Researcher: The site on this bacterial peptidoglycan-associated protein is mostly the side of a helix and the loops beside it, where aromatic and aliphatic side chains lie among charged ones. How does a minibinder cover the greasy parts while giving the charges suitable partners?

The target sequence is: MPPEAAPAQEVPAPVGDFAGVPEPDESIDMSDIDELNRRAQEEGWVRDAFFEYDQFALSANAREALSVSAGWLRKNPGVGLTVEGHCDERGTSQYNLALGERRAWSARQYLESLGIDSSRLRTMSFGEERPFAEGLNEAAWAKNRRAHLVLYKID

The starting binder, 87 residues long, is: MKLTKEEKEDFAFFGFILLKEIKKKGLKTDEEKDKFADEFFKHGEMGKIYREYKKENGLKLPLDLAAELSIVNKKDAEEVLDYFKKQ

Predicted starting complex, target first:
């Protein structure tokens, strides 16, 4: 059994978070990756990075979200991460494919700077093709502008 | 045209995705490629850079535009493309 990871010192203080970063459960079933992804998002172990319109630079909030996620990844070395780039629907689908790729790259670079081995990280882009929220308004668009973090089992 | 290093790198990323899509769609004539590039860069900040460059320098092939705007030699451009392909 690997030793407990370094102490989780500072949990970013996003709205809606009750306590510090949840400690991984030793009984987490890695054989059901879909359930792991659902739990990781629901419990806040892995947090997506959000972007402003037409931007791919990481805000302070995006950096905090990626830091929380990196902390969890460090405690769970058998797990890799696919960073999916996503955009709101403004612009052409091809342009947004490129923008999504660039967003995923920004998030990946930051995760690497936090010590996550590059062999554990993948990027891809969905551009505007997979919206998280529907609507022609800023509330929906803000949810769609993200680097979405998806766990996979390292073979 | 004077671009910062960051702007050149960003344009190279977008330019290589454009070239990948051109290849994927099997576009063959310069006319088809230029039309596709105009549509690709229709919106967004990179689109603004593309339109300003085109206005100042005339229409050019997408690869030439990416190389000239980024001032990235062919080796650097290929390295960036290879990086994205490995993801």
């Amino acid at each position: 059994m690997p030793p407990e990871a370094a102490p989780a010192q500072e949990v970013p203080a996003p709205v809606g978070d009750f306590a510090g970063v949840p400690e991984p459960d030793e009984s987490i079933d890695m054989s059901d990756i879909d359930e792991l992804n659902r739990r990781a998002q629901e419990e806040g172990w892995v947090r997506d990075a959000f972007f402003e319109y037409d931007q791919f630079a990481l805000s302070a909030n995006a950096r905090e979200a990626l830091s929380v996620s990196a902390g969890w990844l460090r405690k769970n070395p058998g797990v890799g991460l696919t960073v999916e780039g996503h955009c709101d629907e403004r612009g052409t689908s091809q342009y947004n494919l490129a923008l999504g790729e660039r967003r995923a790259w920004s998030a990946r670079q930051y995760l690497e700077s936090l010590g996550i081995d590059s062999s554990r990280l993948r990027t891809m882009s969905f551009g505007e093709e997979r919206p998280f929220a529907e609507g022609l308004n800023e509330a929906a668009w803000a949810k769609n502008r993200r680097a979405h973090l998806v766990l996979y089992k390292i073979d | 045209m004077k671009l910062t290093k960051e702007e050149k790198e960003d344009f190279a990323f977008f330019g290589f995705i454009l070239l990948k899509e051109i290849k994927k769609k099997g576009l063959k004539t310069d006319e088809e490629k230029d039309k596709f590039a105009d549509e690709f860069f229709k919106h967004g900040e990179m689109g603004k850079i593309y339109r300003e460059y085109k206005k100042e320098n005339g229409l050019k092939l997408p690869l030439d535009l990416a190389a000239e705007l980024s001032i990235v030699n062919k080796k650097d451009a290929e390295e960036v493309l290879d990086y994205f392909k490995k993801q």

Modeller: The structures and binding effects here all come from computation, not measurement. At the start, the binder's first helix lays F13, F14 and I17 against the target helix, while its D10 pairs with target R102. Binder residues 36 to 46 meet target Q94, Y95 and D54, and the binder's C-terminal end reaches E101, W105, R108 and T123. Each variant is compared with its parent, the best design up to that point.

Researcher: Would the binder be predicted to bind better or worse after E9K, in its first helix?

Modeller: Better, so K9 is kept. E9 has no stable contact, and the lysine only grazes target W105, while binder F40 trades target Y95 for A98. Removing a negative charge may help, but such small contact changes don't establish a cause.

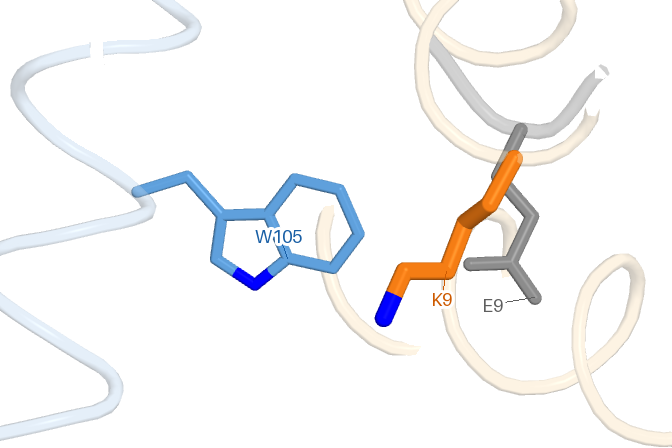
E9K beside target W105, with the old side chain gray, the new one orange and target residues blue. Each close-up shows one of several predicted models, with close polar atoms joined by dashes; a bond that most other predictions lack is treated as absent in the text.

Researcher: Can H43Q, in the loop after the second helix, be regarded as beneficial?

Modeller: Yes, it is predicted to be, and it carries forward. The histidine rests against target G91 and T92. Glutamine gives up T92 but hydrogen-bonds to the backbone of G91, and binder F36 settles against target Q94. A flexible amide plausibly suits the exposed backbone of this target loop.

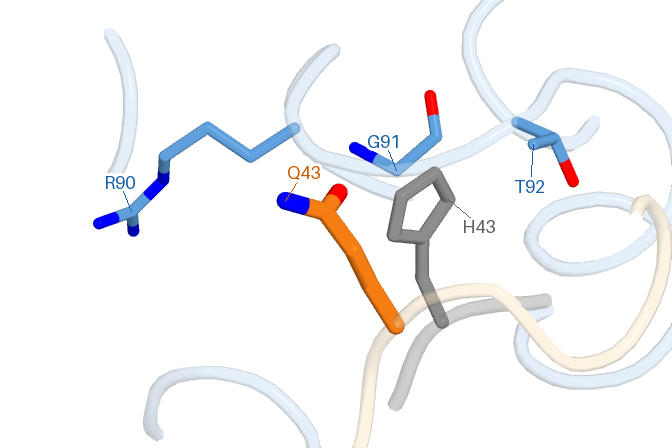
H43Q with target R90, G91 and T92.

Researcher: Gain, loss or no change from G44L, next along that loop?

Modeller: A large predicted loss. The glycine lightly brushes target D54 and Y95, and with leucine the binder has no reliable placement. There may be no room for a side chain, or the loop may need backbone angles that glycine adopts most easily.

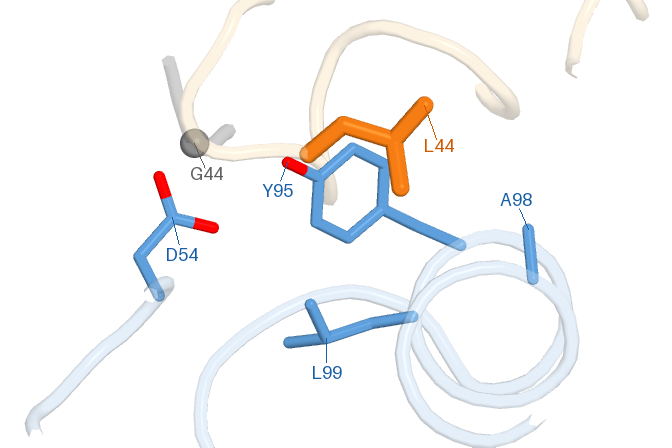
G44L, laid onto the parent's pose, with target D54, Y95, A98 and L99.

Researcher: Does F13L, in the first helix, compromise binding relative to the parent?

Modeller: Yes, severely, in the prediction. F13 lies against target E101, R102 and W105, and the leucine variant yields no trustworthy complex. Leucine is still hydrophobic, so I infer that the broad, flat ring matters for covering the tryptophan and the long charged side chains.

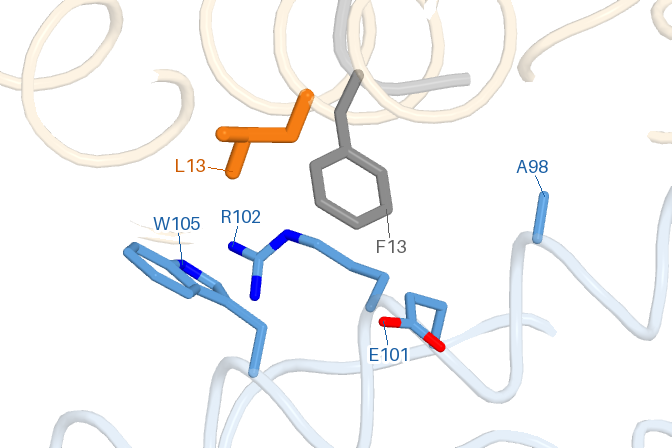
F13L with target A98, E101, R102 and W105.

Researcher: Would the binder fare better or worse after F14L, its neighbour?

Modeller: Much worse, apparently. F14 nestles among target F56, Y95, A98, L99 and R102, the most hydrophobic part of the site. With leucine, the predicted docking becomes uncertain, perhaps because the smaller side chain cannot span that patch.

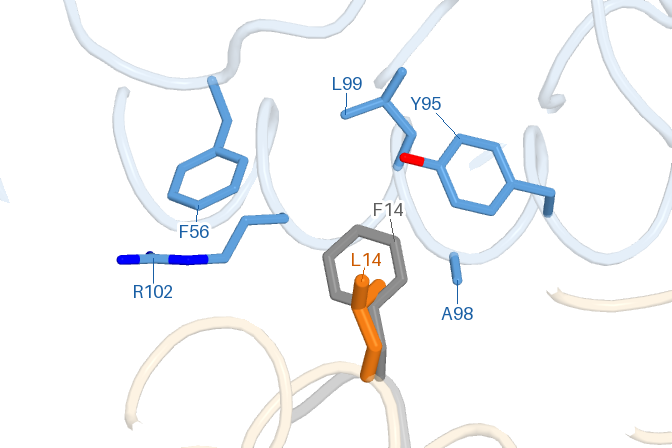
F14L with target F56, Y95, A98, L99 and R102.

Researcher: Can V80I, in the fifth helix, be expected to help engage the target?

Modeller: Yes, it is beneficial in the model, and joins the parent. Valine hardly reaches target W105, whereas isoleucine, one carbon larger, packs against it. Binder K9 also closes on W105, F84 meets target E101, and the backbone of K86 hydrogen-bonds to target R108. Filling a small gap seems to seat this whole end more snugly.

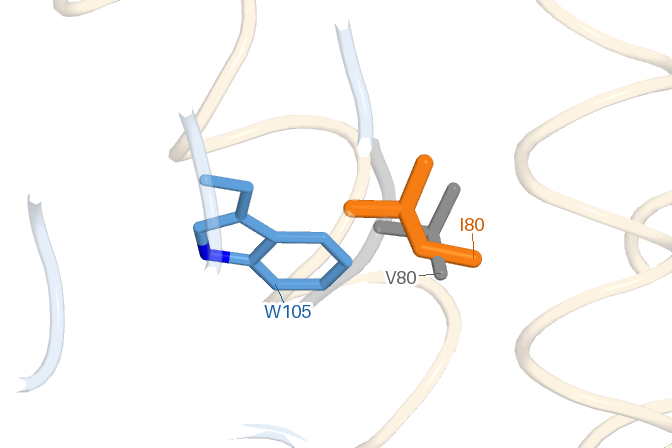
V80I with target W105.

Researcher: Gain, loss or no change from D10M, in the first helix?

Modeller: A heavy computed loss. D10 sits against target F56 and forms a salt bridge with R102, and the methionine variant finds no dependable binding position. Methionine could in principle pack on a phenylalanine, but it cannot balance the arginine's charge, which is the likely problem.

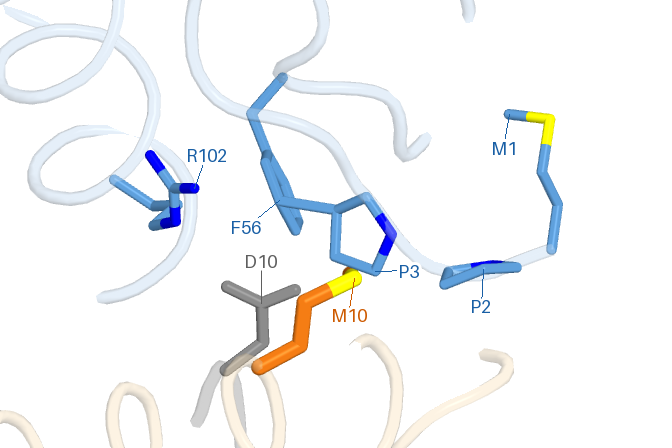
D10M, laid onto the parent's pose, with target M1, P2, P3, F56 and R102.

Researcher: Does K86W, at the end of the fifth helix, compromise binding?

Modeller: Yes, it is predicted to be far worse. The backbone hydrogen bond from K86 to target R108 gives way to a glancing contact, and binder F84 loses target E101. Tryptophan has the same backbone atoms, so its bulk presumably shifts the end of the helix.

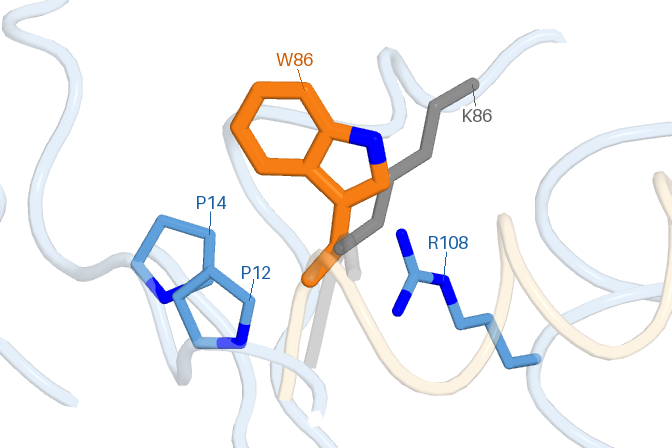
K86W, with the parent laid onto the new pose, and target P12, P14 and R108.

Researcher: Would binding be better or worse after F14Y?

Modeller: Far worse, by prediction. Tyrosine keeps the ring that fits among target F56, Y95, A98, L99 and R102, yet no convincing complex emerges. Its hydroxyl may be crowded or buried without a partner. Together with leucine, this suggests that being hydrophobic or aromatic is not enough, and that shape matters closely.

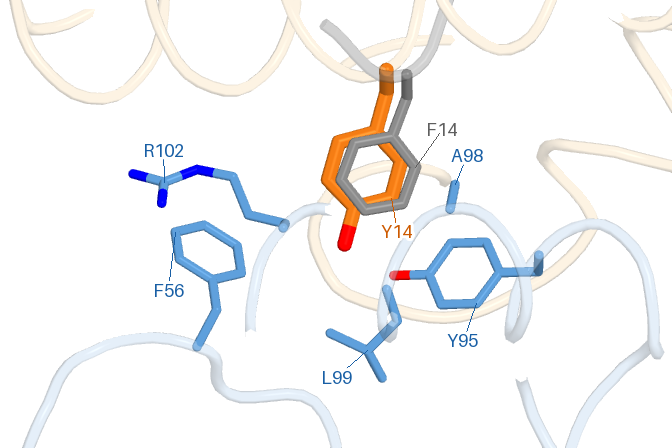
F14Y with target F56, Y95, A98, L99 and R102.

Researcher: Can G44Y be regarded as beneficial?

Modeller: No, it is modelled as strongly detrimental. A ring might be imagined stacking on target Y95, which the glycine only skims, but the binder's placement becomes uncertain, as with leucine. Both results fit a tight space or a turn that needs glycine.

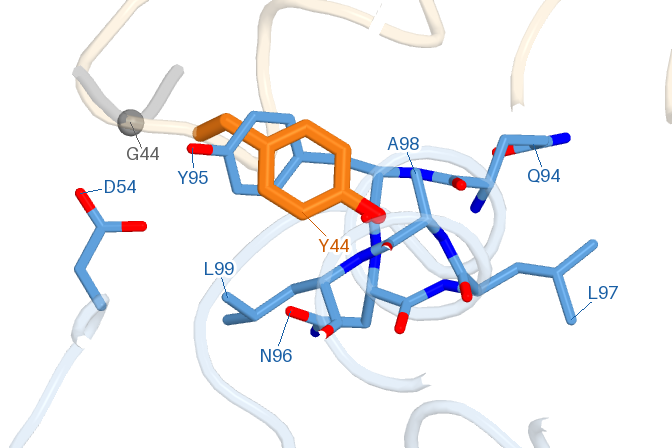
G44Y, laid onto the parent's pose, with target D54 and Q94 through L99.

Researcher: Gain, loss or no change from Q87W, at the binder's C-terminus?

Modeller: A predicted loss. In this parent, Q87 hydrogen-bonds to target E101. Tryptophan also makes that bond and adds packing, but binder F84 loses E101 and the K86 backbone loses target R108. The local gain seems to come at the neighbours' expense.

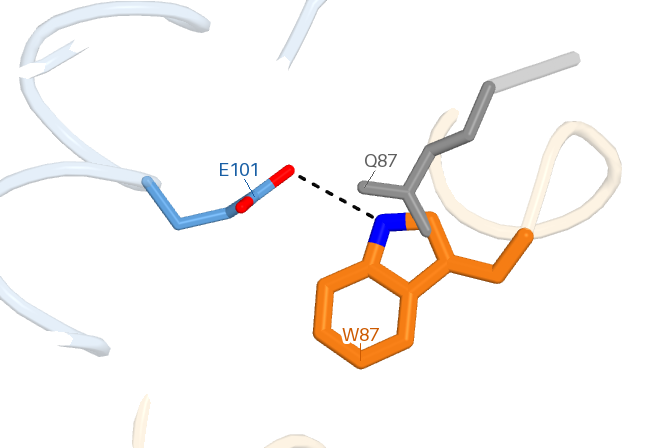
Q87W, with the parent laid onto the new pose, and target E101.

Researcher: Do E45V, N73D and Q87R together compromise binding?

Modeller: No, they are a predicted improvement, and all three are kept. At the start of the third helix, E45 makes backbone hydrogen bonds to target D54 and Y95. Valine retains the one to D54, packs against that residue and removes a negative charge beside it. Loop position 73 has no lasting target contact either way. R87 replaces the hydrogen bond to target E101 with a salt bridge and packing, while binder K9 slips off W105. The charge changes at 45 and 87 both make chemical sense, but no single mutation can be credited.

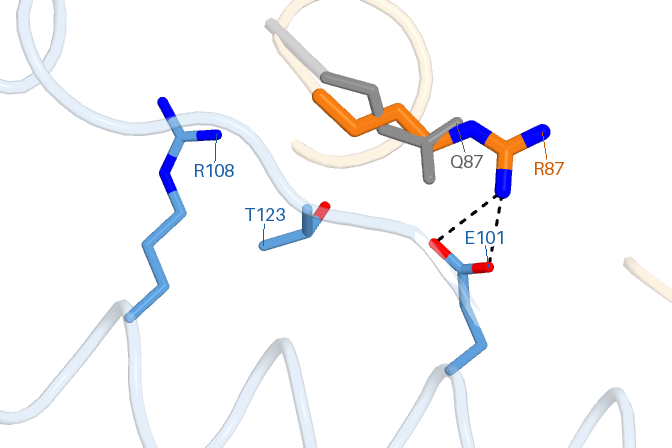
Q87R with target E101, R108 and T123.

Researcher: Would the binder bind better or worse after F36L, in the second helix?

Modeller: Worse, the prediction says. F36 leans on target Q94, and leucine makes no persistent contact with the target. Even a polar side chain offers surface to pack on, and the ring apparently supplies the necessary reach.

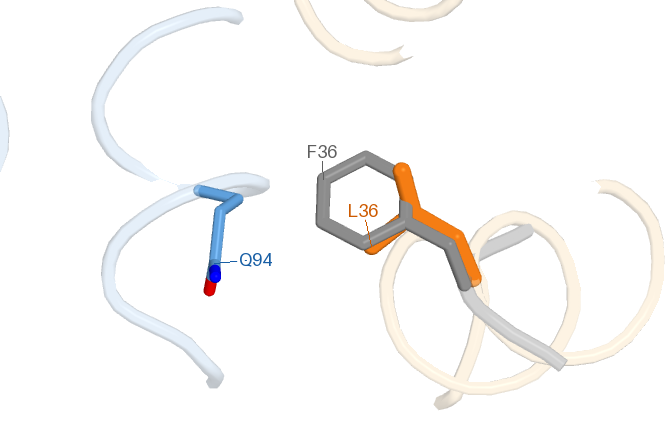
F36L with target Q94.

Researcher: Can F13Q, F14V and Y83L together be regarded as beneficial?

Modeller: No, they are computed to be highly detrimental, leaving no credible docked arrangement. Both first-helix rings go from the target helix. So does Y83, in the fifth helix, which hydrogen-bonds to target E101 and T123 and packs on both and on W105. Leucine at either 13 or 14 is already very costly alone, so this tells us little about Y83 itself.

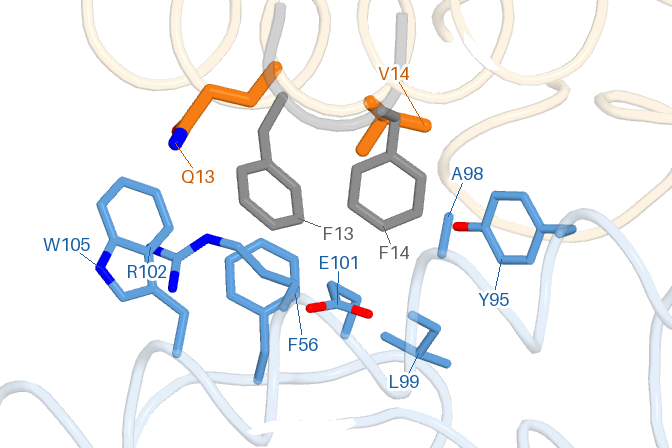
F14V and F13Q, laid onto the parent's pose, with target F56, Y95, A98, L99, E101, R102 and W105.

Researcher: Gain, loss or no change from G44L, now that its neighbour is V45?

Modeller: Again a large predicted loss. The glycine still just brushes target D54 and Y95, and leucine again leaves the binder without a secure placement. The intervening mutations don't appear to relax the constraint on this loop.

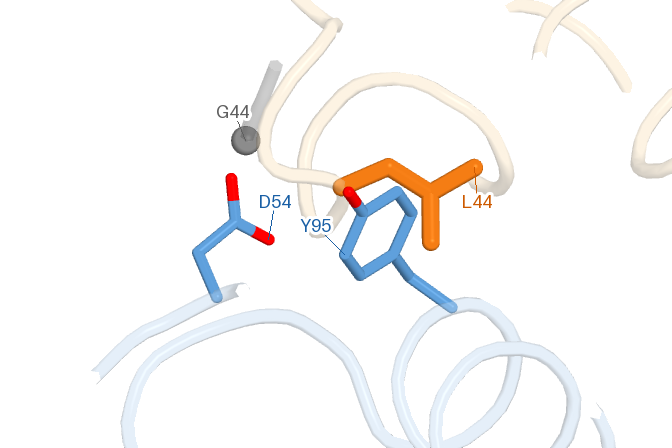
G44L, laid onto the current parent's pose, with target D54 and Y95.

Researcher: Does M46L, in the third helix, compromise binding?

Modeller: Yes, it is expected to. M46 packs on target Y95 and hydrogen-bonds to it through the binder's backbone, whereas leucine keeps only a faint contact. Methionine's flexible, unbranched chain probably lies along the ring in a way that branched leucine cannot.

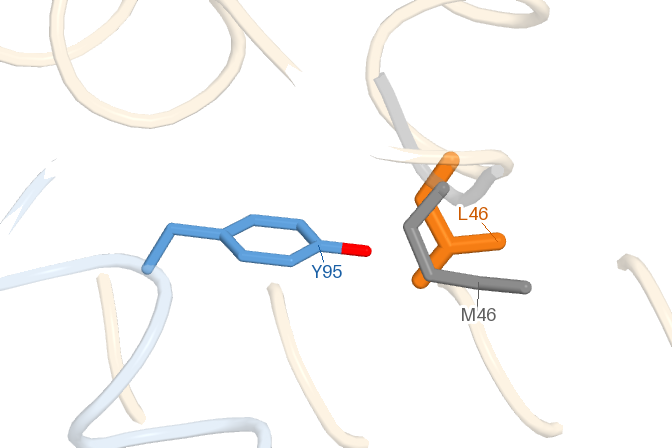
M46L with target Y95.

Researcher: Would binding be better or worse after R87N?

Modeller: Much worse, according to the model. Asparagine hydrogen-bonds to target R108 and T123, including the T123 backbone, but gives up the salt bridge and packing with E101. Binder F84 also loses E101, and F40 loses target Y95. As with tryptophan here, new contacts don't seem to repay the disturbance to existing ones.

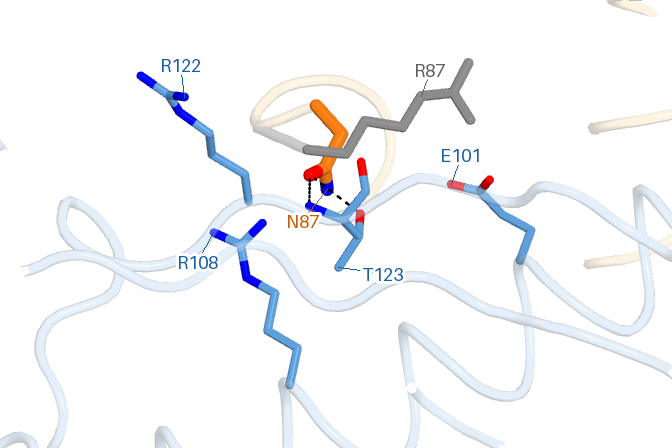
R87N with target E101, R108, R122 and T123.

Researcher: Which design comes out best overall?

Modeller: The one carrying E9K, H43Q, E45V, N73D, V80I and Q87R. It is predicted to bind far better than the start, with a confidently modelled interface.

Its sequence is: MKLTKEEKKDFAFFGFILLKEIKKKGLKTDEEKDKFADEFFKQGVMGKIYREYKKENGLKLPLDLAAELSIVDKKDAEEILDYFKKR

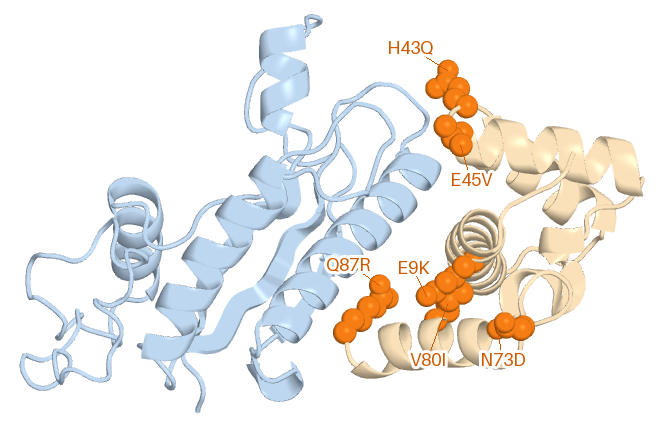
The final complex, with the target pale blue, the binder pale orange and side chains that differ from the start as orange spheres.

Researcher: What does this target want from a binder?

Modeller: The predictions favor a closely fitted aromatic centre: F14 in the patch around target F56, Y95 and L99, and F13 across R102 and W105, with acidic D10 pairing with R102. On one flank they favor F36 reaching target Q94, flexible M46 on Y95, an amide at 43 for the G91 backbone, and glycine at 44. On the other, they favor isoleucine at 80 against target W105 and a long, positive side chain at 87 for E101. Y83 and V45 contribute contacts, though neither is tested alone.

They argue against shrinking the interface phenylalanines, adding a hydroxyl at 14, removing the charge at 10, putting leucine at 46 or asparagine at 87, and placing bulky hydrophobic groups at 44, 86 or 87.